Client: An exposed phenylalanine on a helix marks this site on a putative endonuclease from Thorsellia anophelis.

The target sequence is: MIIINDSTSNPITNTDWCLYMIEDRYESIYTGITNNLTKRFLAHQKGKGAKALRGKSPLRIVYVLTELTHKKAAQLEYKIKQLPRAQKLKIILGEFNPLELI

The starting minibinder, of 86 residues, is: MEKEFEKLLKKIIKFAKKNGFTTFAQVEKDEEEDGISYLFIAQFKKKLKGGKYLKPKIPPQVVYGPIKKLIKYLKKIEKKLKKLAQ

Co-folded model of the target and the binder:
């Protein structure tokens, strides 16, 4: 049996979603959301994920924020994608809490 | 070897939680025609006193390969967590 993160999921609120950021070979930052990070990242690595990441290996996960509802993850994704690179880097470095955006 | 990985991961998560870390860990078996690999993703974050921002002391850990590689990496993570818990 494979161990899954032991955060408690509430079926009514469903907090299985995460927001993640990936740095590609060109040091560009991709932002995405998912409810299964390992599966989604494997797809990206195999070129079966986002078009923006295809052909840009190696890929590196540089940020993960967990325990989000789908709604919160989507709100964060929208806000973060609009940020300049410098502010995305502040999030990655832990200098800014992205939950303050929503 | 998968049993050894699971035991070590459970030990590490228990230690991390006891010492104030929030934990995220996932492993996925990747079966392809040319063999079995595993993708392991983990993040450990510690709250500071006063509820202030958690600086990432251990960046997100991503490891891909045979189970033996993951086990070696877990041992490295355990050492880092013990150092940070002191």
């Amino acid at each position: 049996m494979i161990i899954i993160n032991d955060s408690t999921s509430n079926p009514i609120t469903n907090t299985d979603w995460c927001l993640y950021m990936i740095e590609d070979r060109y040091e560009s930052i991709y932002t995405g959301i998912t409810n299964n990070l390992t599966k989604r990242f494997l797809a990206h690595q195999k070129g079966k994920g986002a078009k923006a990441l295809r052909g840009k290996s190696p890929l590196r996960i540089v940020y993960v924020l967990t325990e989000l509802t789908h709604k919160k993850a989507a709100q964060l994704e929208y806000k973060i994608k609009q940020l300049p690179r410098a502010q995305k880097l502040k999030i990655i470095l832990g200098e800014f809490n992205p939950l303050e955006l929503i | 070897m998968e049993k050894e990985f699971e035991k070590l991961l459970k030990k590490i998560i228990k230690f991390a939680k006891k010492n104030g870390f929030t934990t995220f860990a996932q492993v996925e078996k990747d079966e392809e025609e040319d063999g079995i690999s595993y993708l392991f993703i983990a993040q450990f974050k510690k709250k500071l006193k006063g509820g202030k921002y958690l600086k990432p002391k251990i960046p997100p850990q991503v490891v891909y390969g045979p189970i033996k590689k993951l086990i070696k990496y877990l041992k490295k993570i355990e050492k880092k967590l013990k150092k940070l818990a002191q």

How do they meet?

Consultant: The binder lays its sheet over that residue, the target's Phe41, and a nearby strand, while also touching the target's N-terminal tail. Every structure and binding verdict here comes from computation rather than experiment. Each mutant is compared with the parent sequence, meaning the best design so far.

Client: What does the binder replacement E6L do?

Consultant: It leaves predicted stability about the same and is not kept. In the first helix, Glu6 touches the target's Met1, whereas leucine meets the target's Ile2, apparently an even trade along the tail.

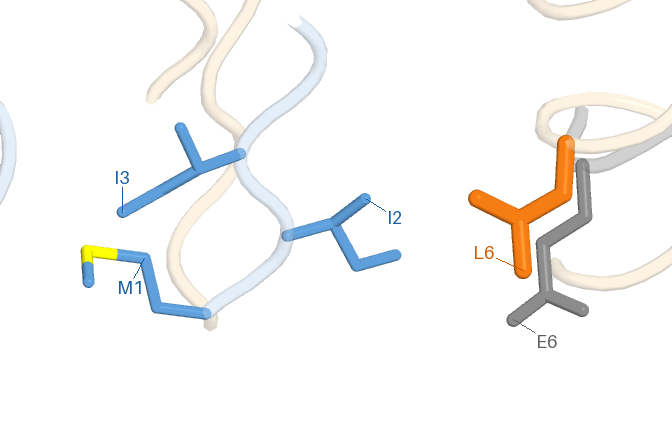
E6L near the target's Met1, Ile2 and Ile3, with the old side chain gray, the new one orange and target residues blue. Dashes in these pictures mark polar contacts in a single prediction; the discussion ignores those that don't recur across predictions.

Client: And V62Q?

Consultant: It is predicted to stabilize the complex greatly, and this mutant becomes the parent sequence. Val62, on the fourth strand, rests against the target's Phe41 and Ile61. Glutamine still touches Phe41, reaches the target's Arg60 and hydrogen bonds to the target backbone at Leu59 and Ile61. Its amide probably satisfies backbone groups that valine cannot.

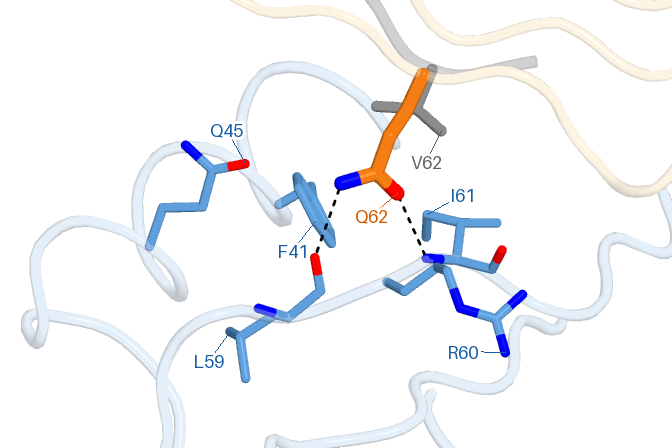
V62Q with the target's Phe41, Leu59, Arg60 and Ile61.

Client: How about A25V, V27K and A42F together?

Consultant: They are predicted to destabilize the complex severely. On the parent's first strand, Ala25 and Val27 pair with the target backbone at Ile4 and Ile2, while the binder's Ala42 has no steady partner. The mutant cannot be placed reliably, so its contacts offer no explanation.

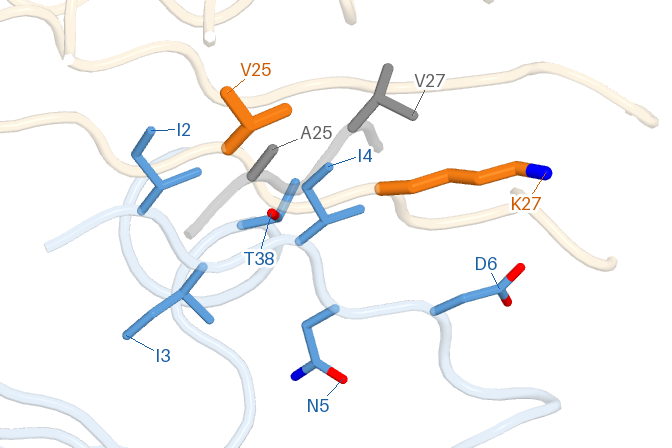
V27K and A25V beside the target's tail from Ile2 to Asp6.

Client: What about V27Y alone?

Consultant: Predicted stability hardly moves, so the parent stays. Tyrosine gives up valine's backbone bond to the target's Ile2 and only grazes the target. Neighboring contacts with the target's Thr38 also fade, at no evident cost.

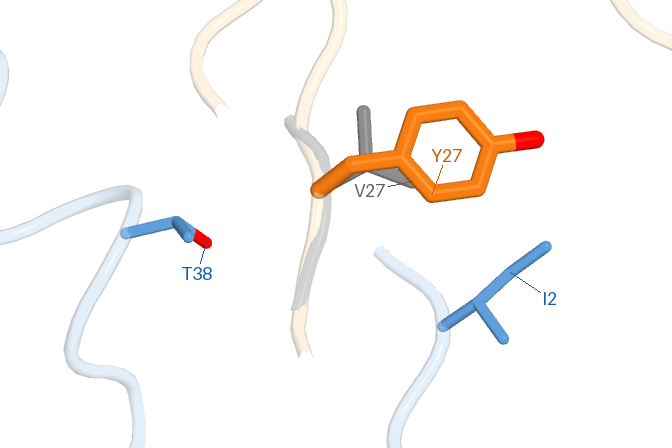
V27Y with the target's Ile2 and Thr38.

Client: And A25V alone?

Consultant: It is predicted neither to stabilize nor to destabilize the complex, and is left behind. Its backbone bond moves from the target's Ile4 to Asp6. This replacement by itself therefore does not account for the triple mutant's decline.

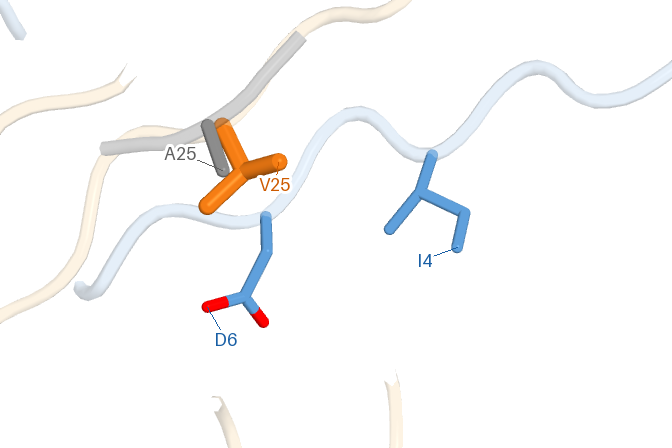
A25V with the target's Ile4 and Asp6.

Client: What happens with V27Y, E28A and K45R?

Consultant: This mutant is predicted to stabilize the complex and becomes the parent sequence. The binder shifts: Tyr27 meets the target's Ile4, Ile13 gains the target's Ile2, and Ala28 only brushes the target's Thr38, where glutamate rested. On the second strand, Lys45 bonds to the target backbone at Val64, whereas arginine bonds at Ile92 and lies against the target's Tyr63. Arginine's flat, far-reaching tip may suit that spot, but its contribution is not isolated.

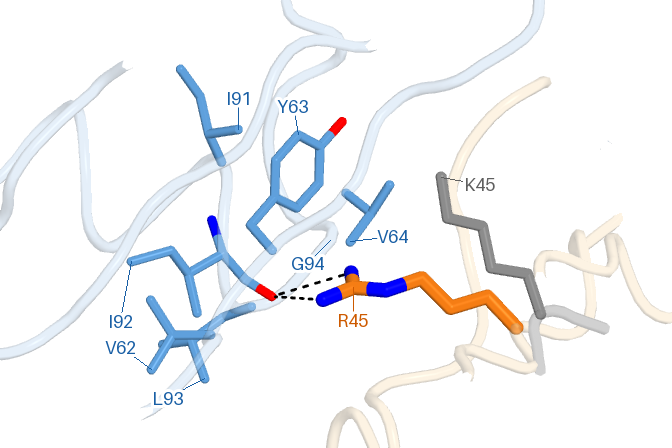
K45R with the target's Tyr63, Val64 and Ile92.

Client: How do Q26W, L39Y and K52N fare?

Consultant: The prediction is a strongly destabilized complex. Trp26 exchanges glutamine's bonds to the target backbone at Leu37 and Thr38 for broader packing and another bond to Thr38. Tyr39 leaves leucine's contact with Thr38 and bonds to the target's Gln45, while binder position 52 stays clear. The binder's Phe24 and Ile41 both lose the target's Leu37, suggesting that the larger rings disturb the sheet's fit.

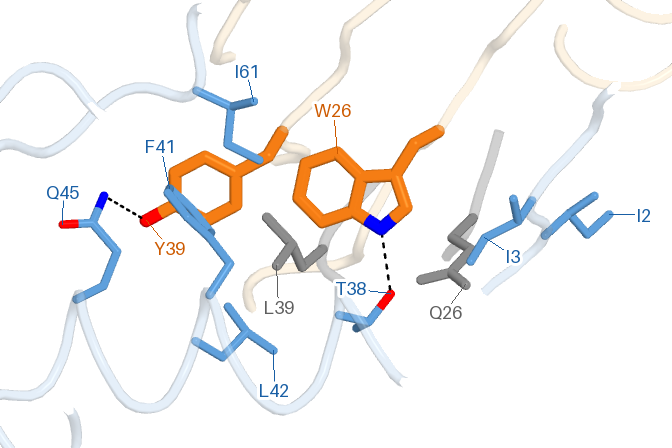
Q26W and L39Y with the target's Thr38, Phe41, Leu42 and Gln45.

Client: What of K17V, Y27W and Q62F?

Consultant: Together they are predicted to destabilize the complex greatly. Phe62 touches the target's Phe41 and Leu42 but cannot make glutamine's hydrogen bonds. The binder also shifts, with Val17 losing the target's Ile2 and Trp27 moving from the target's Ile4 to Asn5. Any of these changes could contribute.

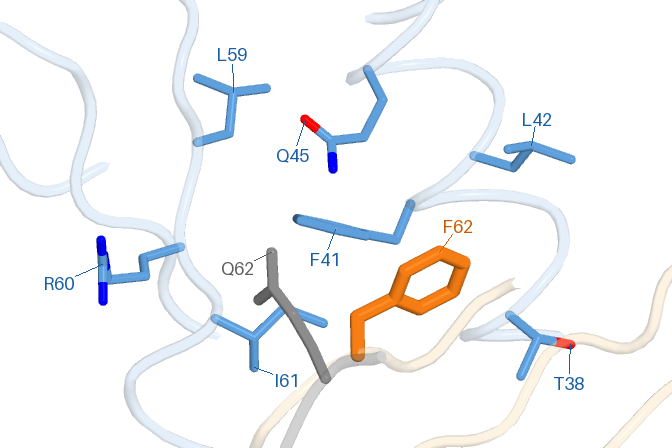
Q62F with the target's Phe41, Leu42, Leu59 and Ile61.

Client: What does I58V do?

Consultant: It is predicted to destabilize the complex. Neither side chain at this third-strand position touches the target steadily, though the binder's Ala25 loses a backbone bond to the target's Ile3. The effect may be indirect, perhaps through the binder's own packing.

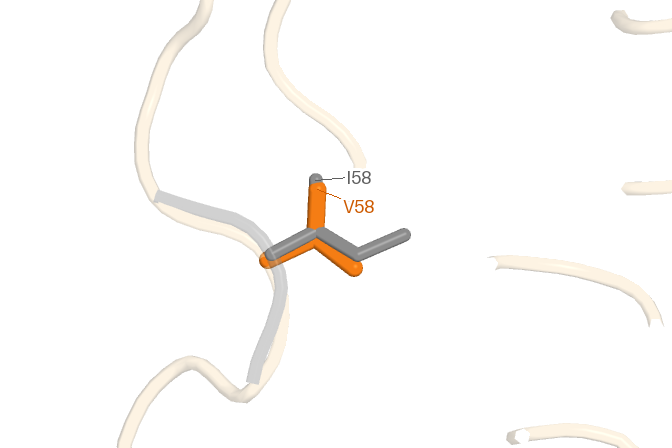
I58V, with no target residue close enough to be drawn.

Client: And T23V, E32D and P60A?

Consultant: These are predicted to stabilize the complex, and all enter the parent sequence. Val23, like threonine, only skims the tail. Asp32 loses glutamate's salt bridge to the target's Lys46, and Ala60, in a loop, keeps proline's contacts with the target's Ile61 and Val62. The contacts do not explain the gain.

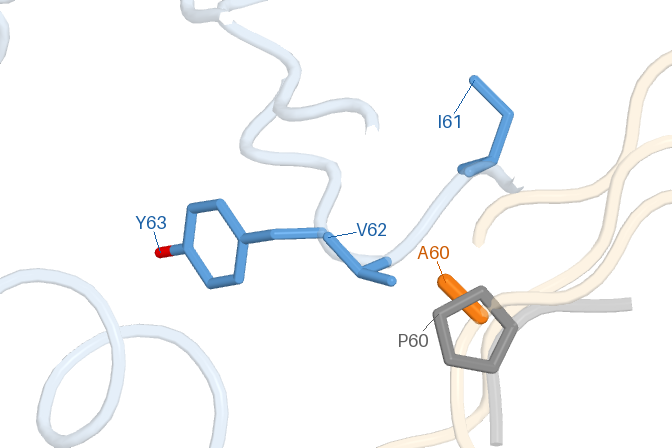
P60A with the target's Ile61, Val62 and Tyr63.

Client: How does Q62I compare?

Consultant: This replacement is predicted to destabilize the complex sharply. Isoleucine touches the target's Phe41 and Ile61, but the bonds to the target backbone vanish, and the binder's Ile41 loses Phe41. As with the original valine, hydrophobic contact seems a poor substitute for the amide.

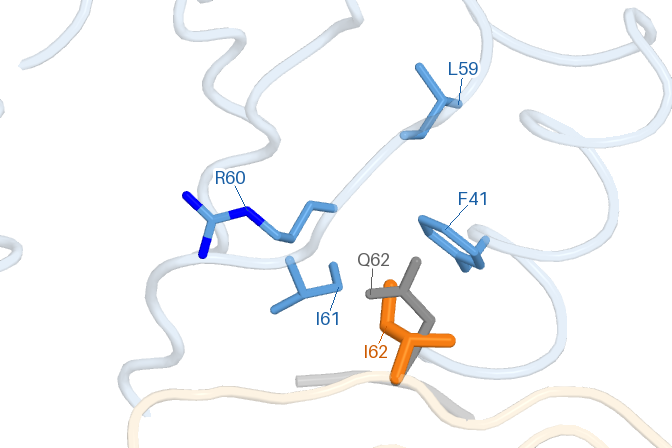
Q62I with the target's Phe41, Leu59 and Ile61.

Client: What about L39H, R45Q and Y53W?

Consultant: A large destabilization is predicted, with no dependable bound arrangement. In the parent, Leu39 covers the target's Thr38, Phe41 and Leu42, Arg45 reaches its Tyr63 and Ile92, and the loop residue Tyr53 lies on its Gly94, Phe96 and Asn97. All these patches change at once, so the cause stays open.

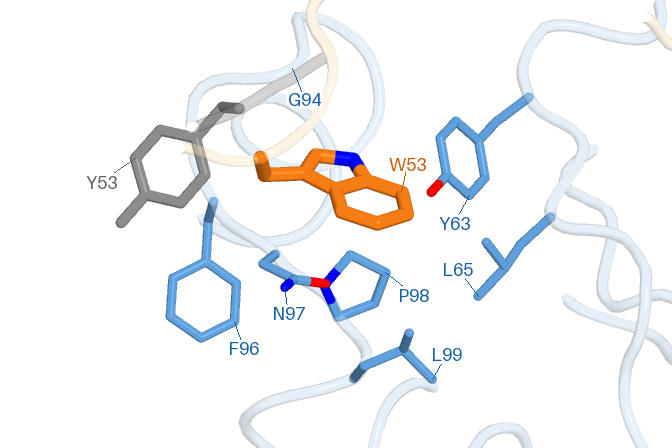
Y53W with the target's Gly94, Phe96 and Asn97.

Client: And Q26E, S37T and A60V?

Consultant: The set is predicted to destabilize the complex. Glu26 keeps the target's Ile3 and adds hydrogen bonds to its Leu37 and Thr38. Binder position 37 stays out of contact, and Val60 has the same partners as alanine. The contacts do not account for the loss, although partly burying a charge might.

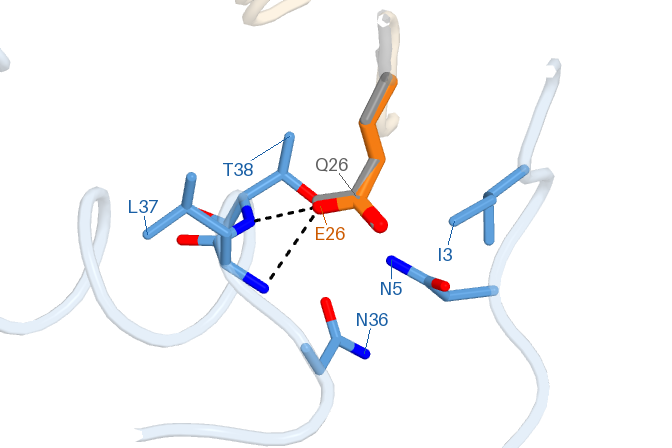
Q26E with the target's Ile3, Leu37 and Thr38.

Client: What comes of Q26Y, Q43V and Y53Q?

Consultant: The complex is predicted to be heavily destabilized. The parent's Gln26 touches the target's Ile3, Gln43 on the second strand bonds to the backbone of the target's Val64, and Tyr53 covers the loop around the target's Phe96. No trustworthy placement emerges for the mutant, so it is unclear which change matters most.

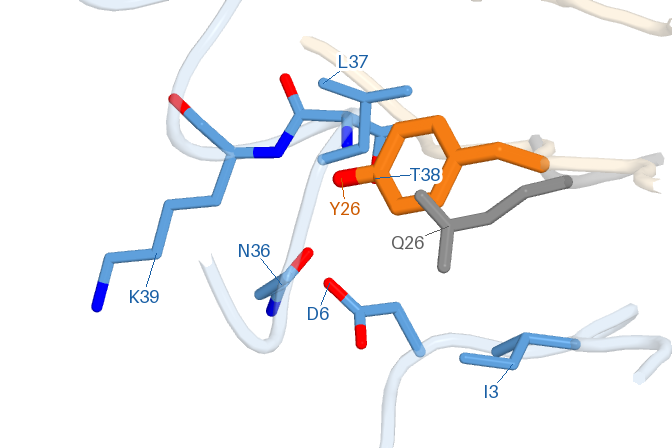
Q26Y, laid onto the parent's pose, with the target's Ile3, Leu37 and Thr38.

Client: How about L39V, Q43R and L54K?

Consultant: They are predicted to destabilize the complex by a wide margin. The shorter Val39 no longer reaches the target's Phe41. Arg43 keeps the bond to the target's Val64 but loses the packing there, and Lys54 loses a faint touch on the target's Gly94. New contacts with the target's Asp6 apparently cannot offset thinner packing at the center.

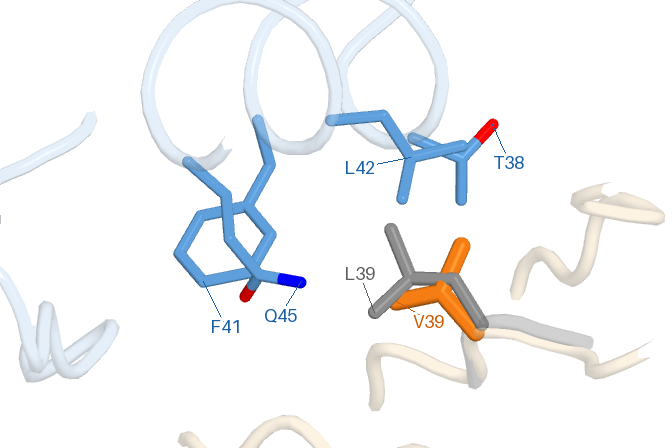
L39V with the target's Thr38, Phe41 and Leu42.

Client: What do A28E, P56T and Q62I give?

Consultant: Severe destabilization is the prediction, and the mutant finds no convincing position. In the parent, Ala28 touches the target's Thr38, Pro56 its Leu93, and Gln62 its backbone. Q62I alone already carries a large penalty, so this says little about the other replacements.

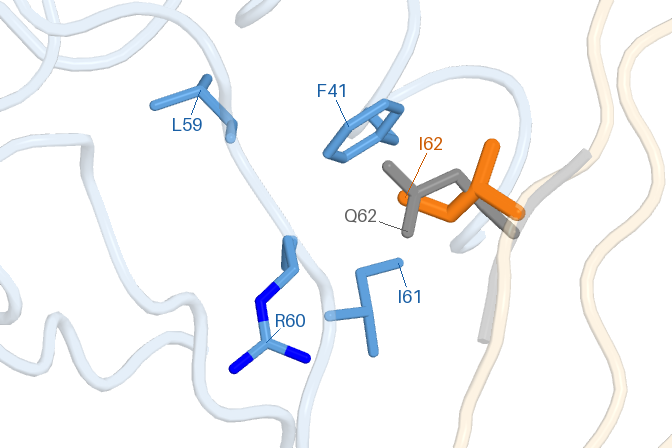
Q62I beside the target's Phe41, Leu59, Arg60 and Ile61.

Client: And K10R, Q43N and Y53E?

Consultant: This combination is predicted to destabilize the complex greatly. Asn43 preserves glutamine's contacts with the target's Val64, and Arg10 loses only a glancing touch on the target's Ile4. Glu53, however, gives up the target's Phe96 and Asn97 and scarcely reaches its Gly94. Losing the aromatic ring is a plausible cause, though not an isolated one.

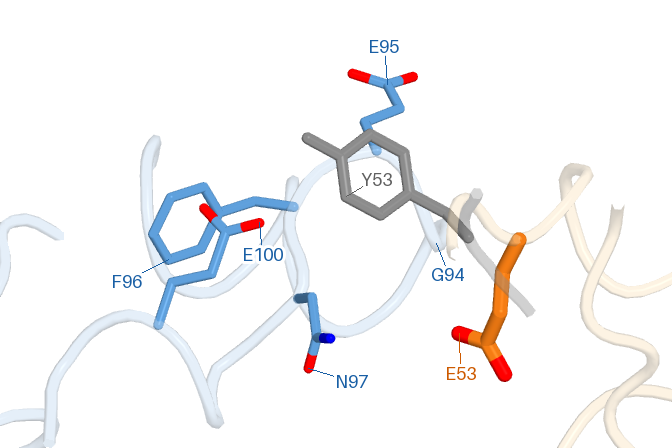
Y53E with the target's Gly94, Glu95, Phe96 and Asn97.

Client: What does Q43G do?

Consultant: Glycine here is predicted to destabilize the complex. Both the hydrogen bond and the packing at the target's Val64 disappear. The binder's Ile41 also loses the target's Phe41, and Ala60 loses the target's Ile61 and Val62, so glutamine probably helps seat the surrounding interface.

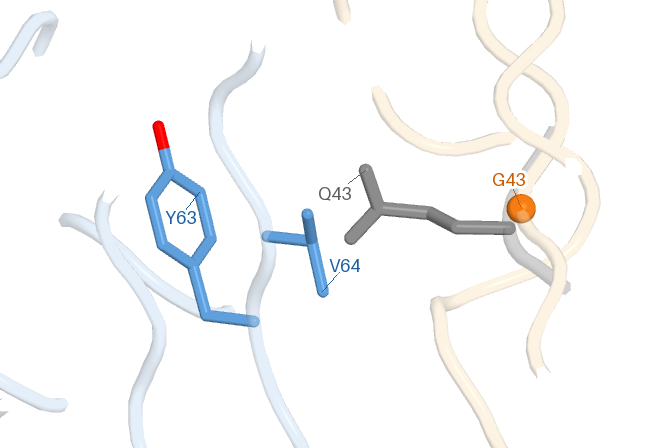
Q43G with the target's Tyr63 and Val64.

Client: Which design is best overall?

Consultant: The one carrying T23V, V27Y, E28A, E32D, K45R, P60A and V62Q. It is predicted to form a far more stable complex than the starting design, with a confidently modelled interface.

Its sequence is: MEKEFEKLLKKIIKFAKKNGFTVFAQYAKDEDEDGISYLFIAQFRKKLKGGKYLKPKIPAQQVYGPIKKLIKYLKKIEKKLKKLAQ

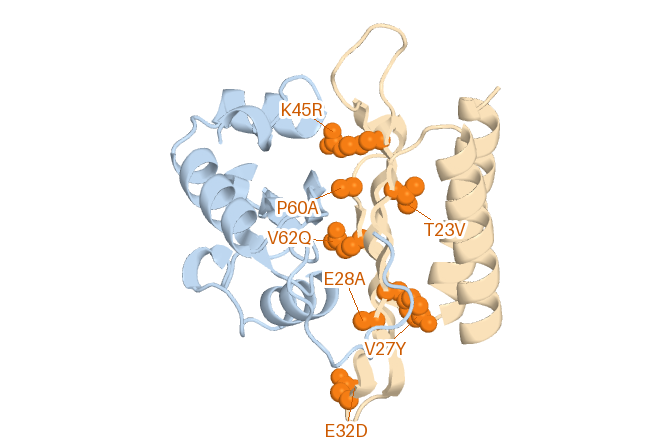
The whole final complex, with the target pale blue, the binder pale orange and side chains that differ from the start as orange spheres.

Client: So what does this target want from a binder?

Consultant: The predictions favor hydrophobic cover around the target's Phe41, bordered by polar side chains that reach exposed target backbone. The clearest case is the binder's Gln62, bonding to the target's Leu59 and Ile61, followed by Gln43, bonding to its Val64. The binder's Phe24, Leu39 and Ile41 supply the cover. With less certainty, because they change only in groups, the predictions favor arginine at binder position 45 and tyrosine at 53, against the target's C-terminal region.

They disfavor hydrophobic residues at binder position 62, removing the side chain at 43 and shortening Ile58. Combinations that put large rings at 26 or replace Leu39 or Tyr53 also fare poorly. Single replacements facing the target's tail make little predicted difference, and the salt bridge from binder position 32 appears dispensable.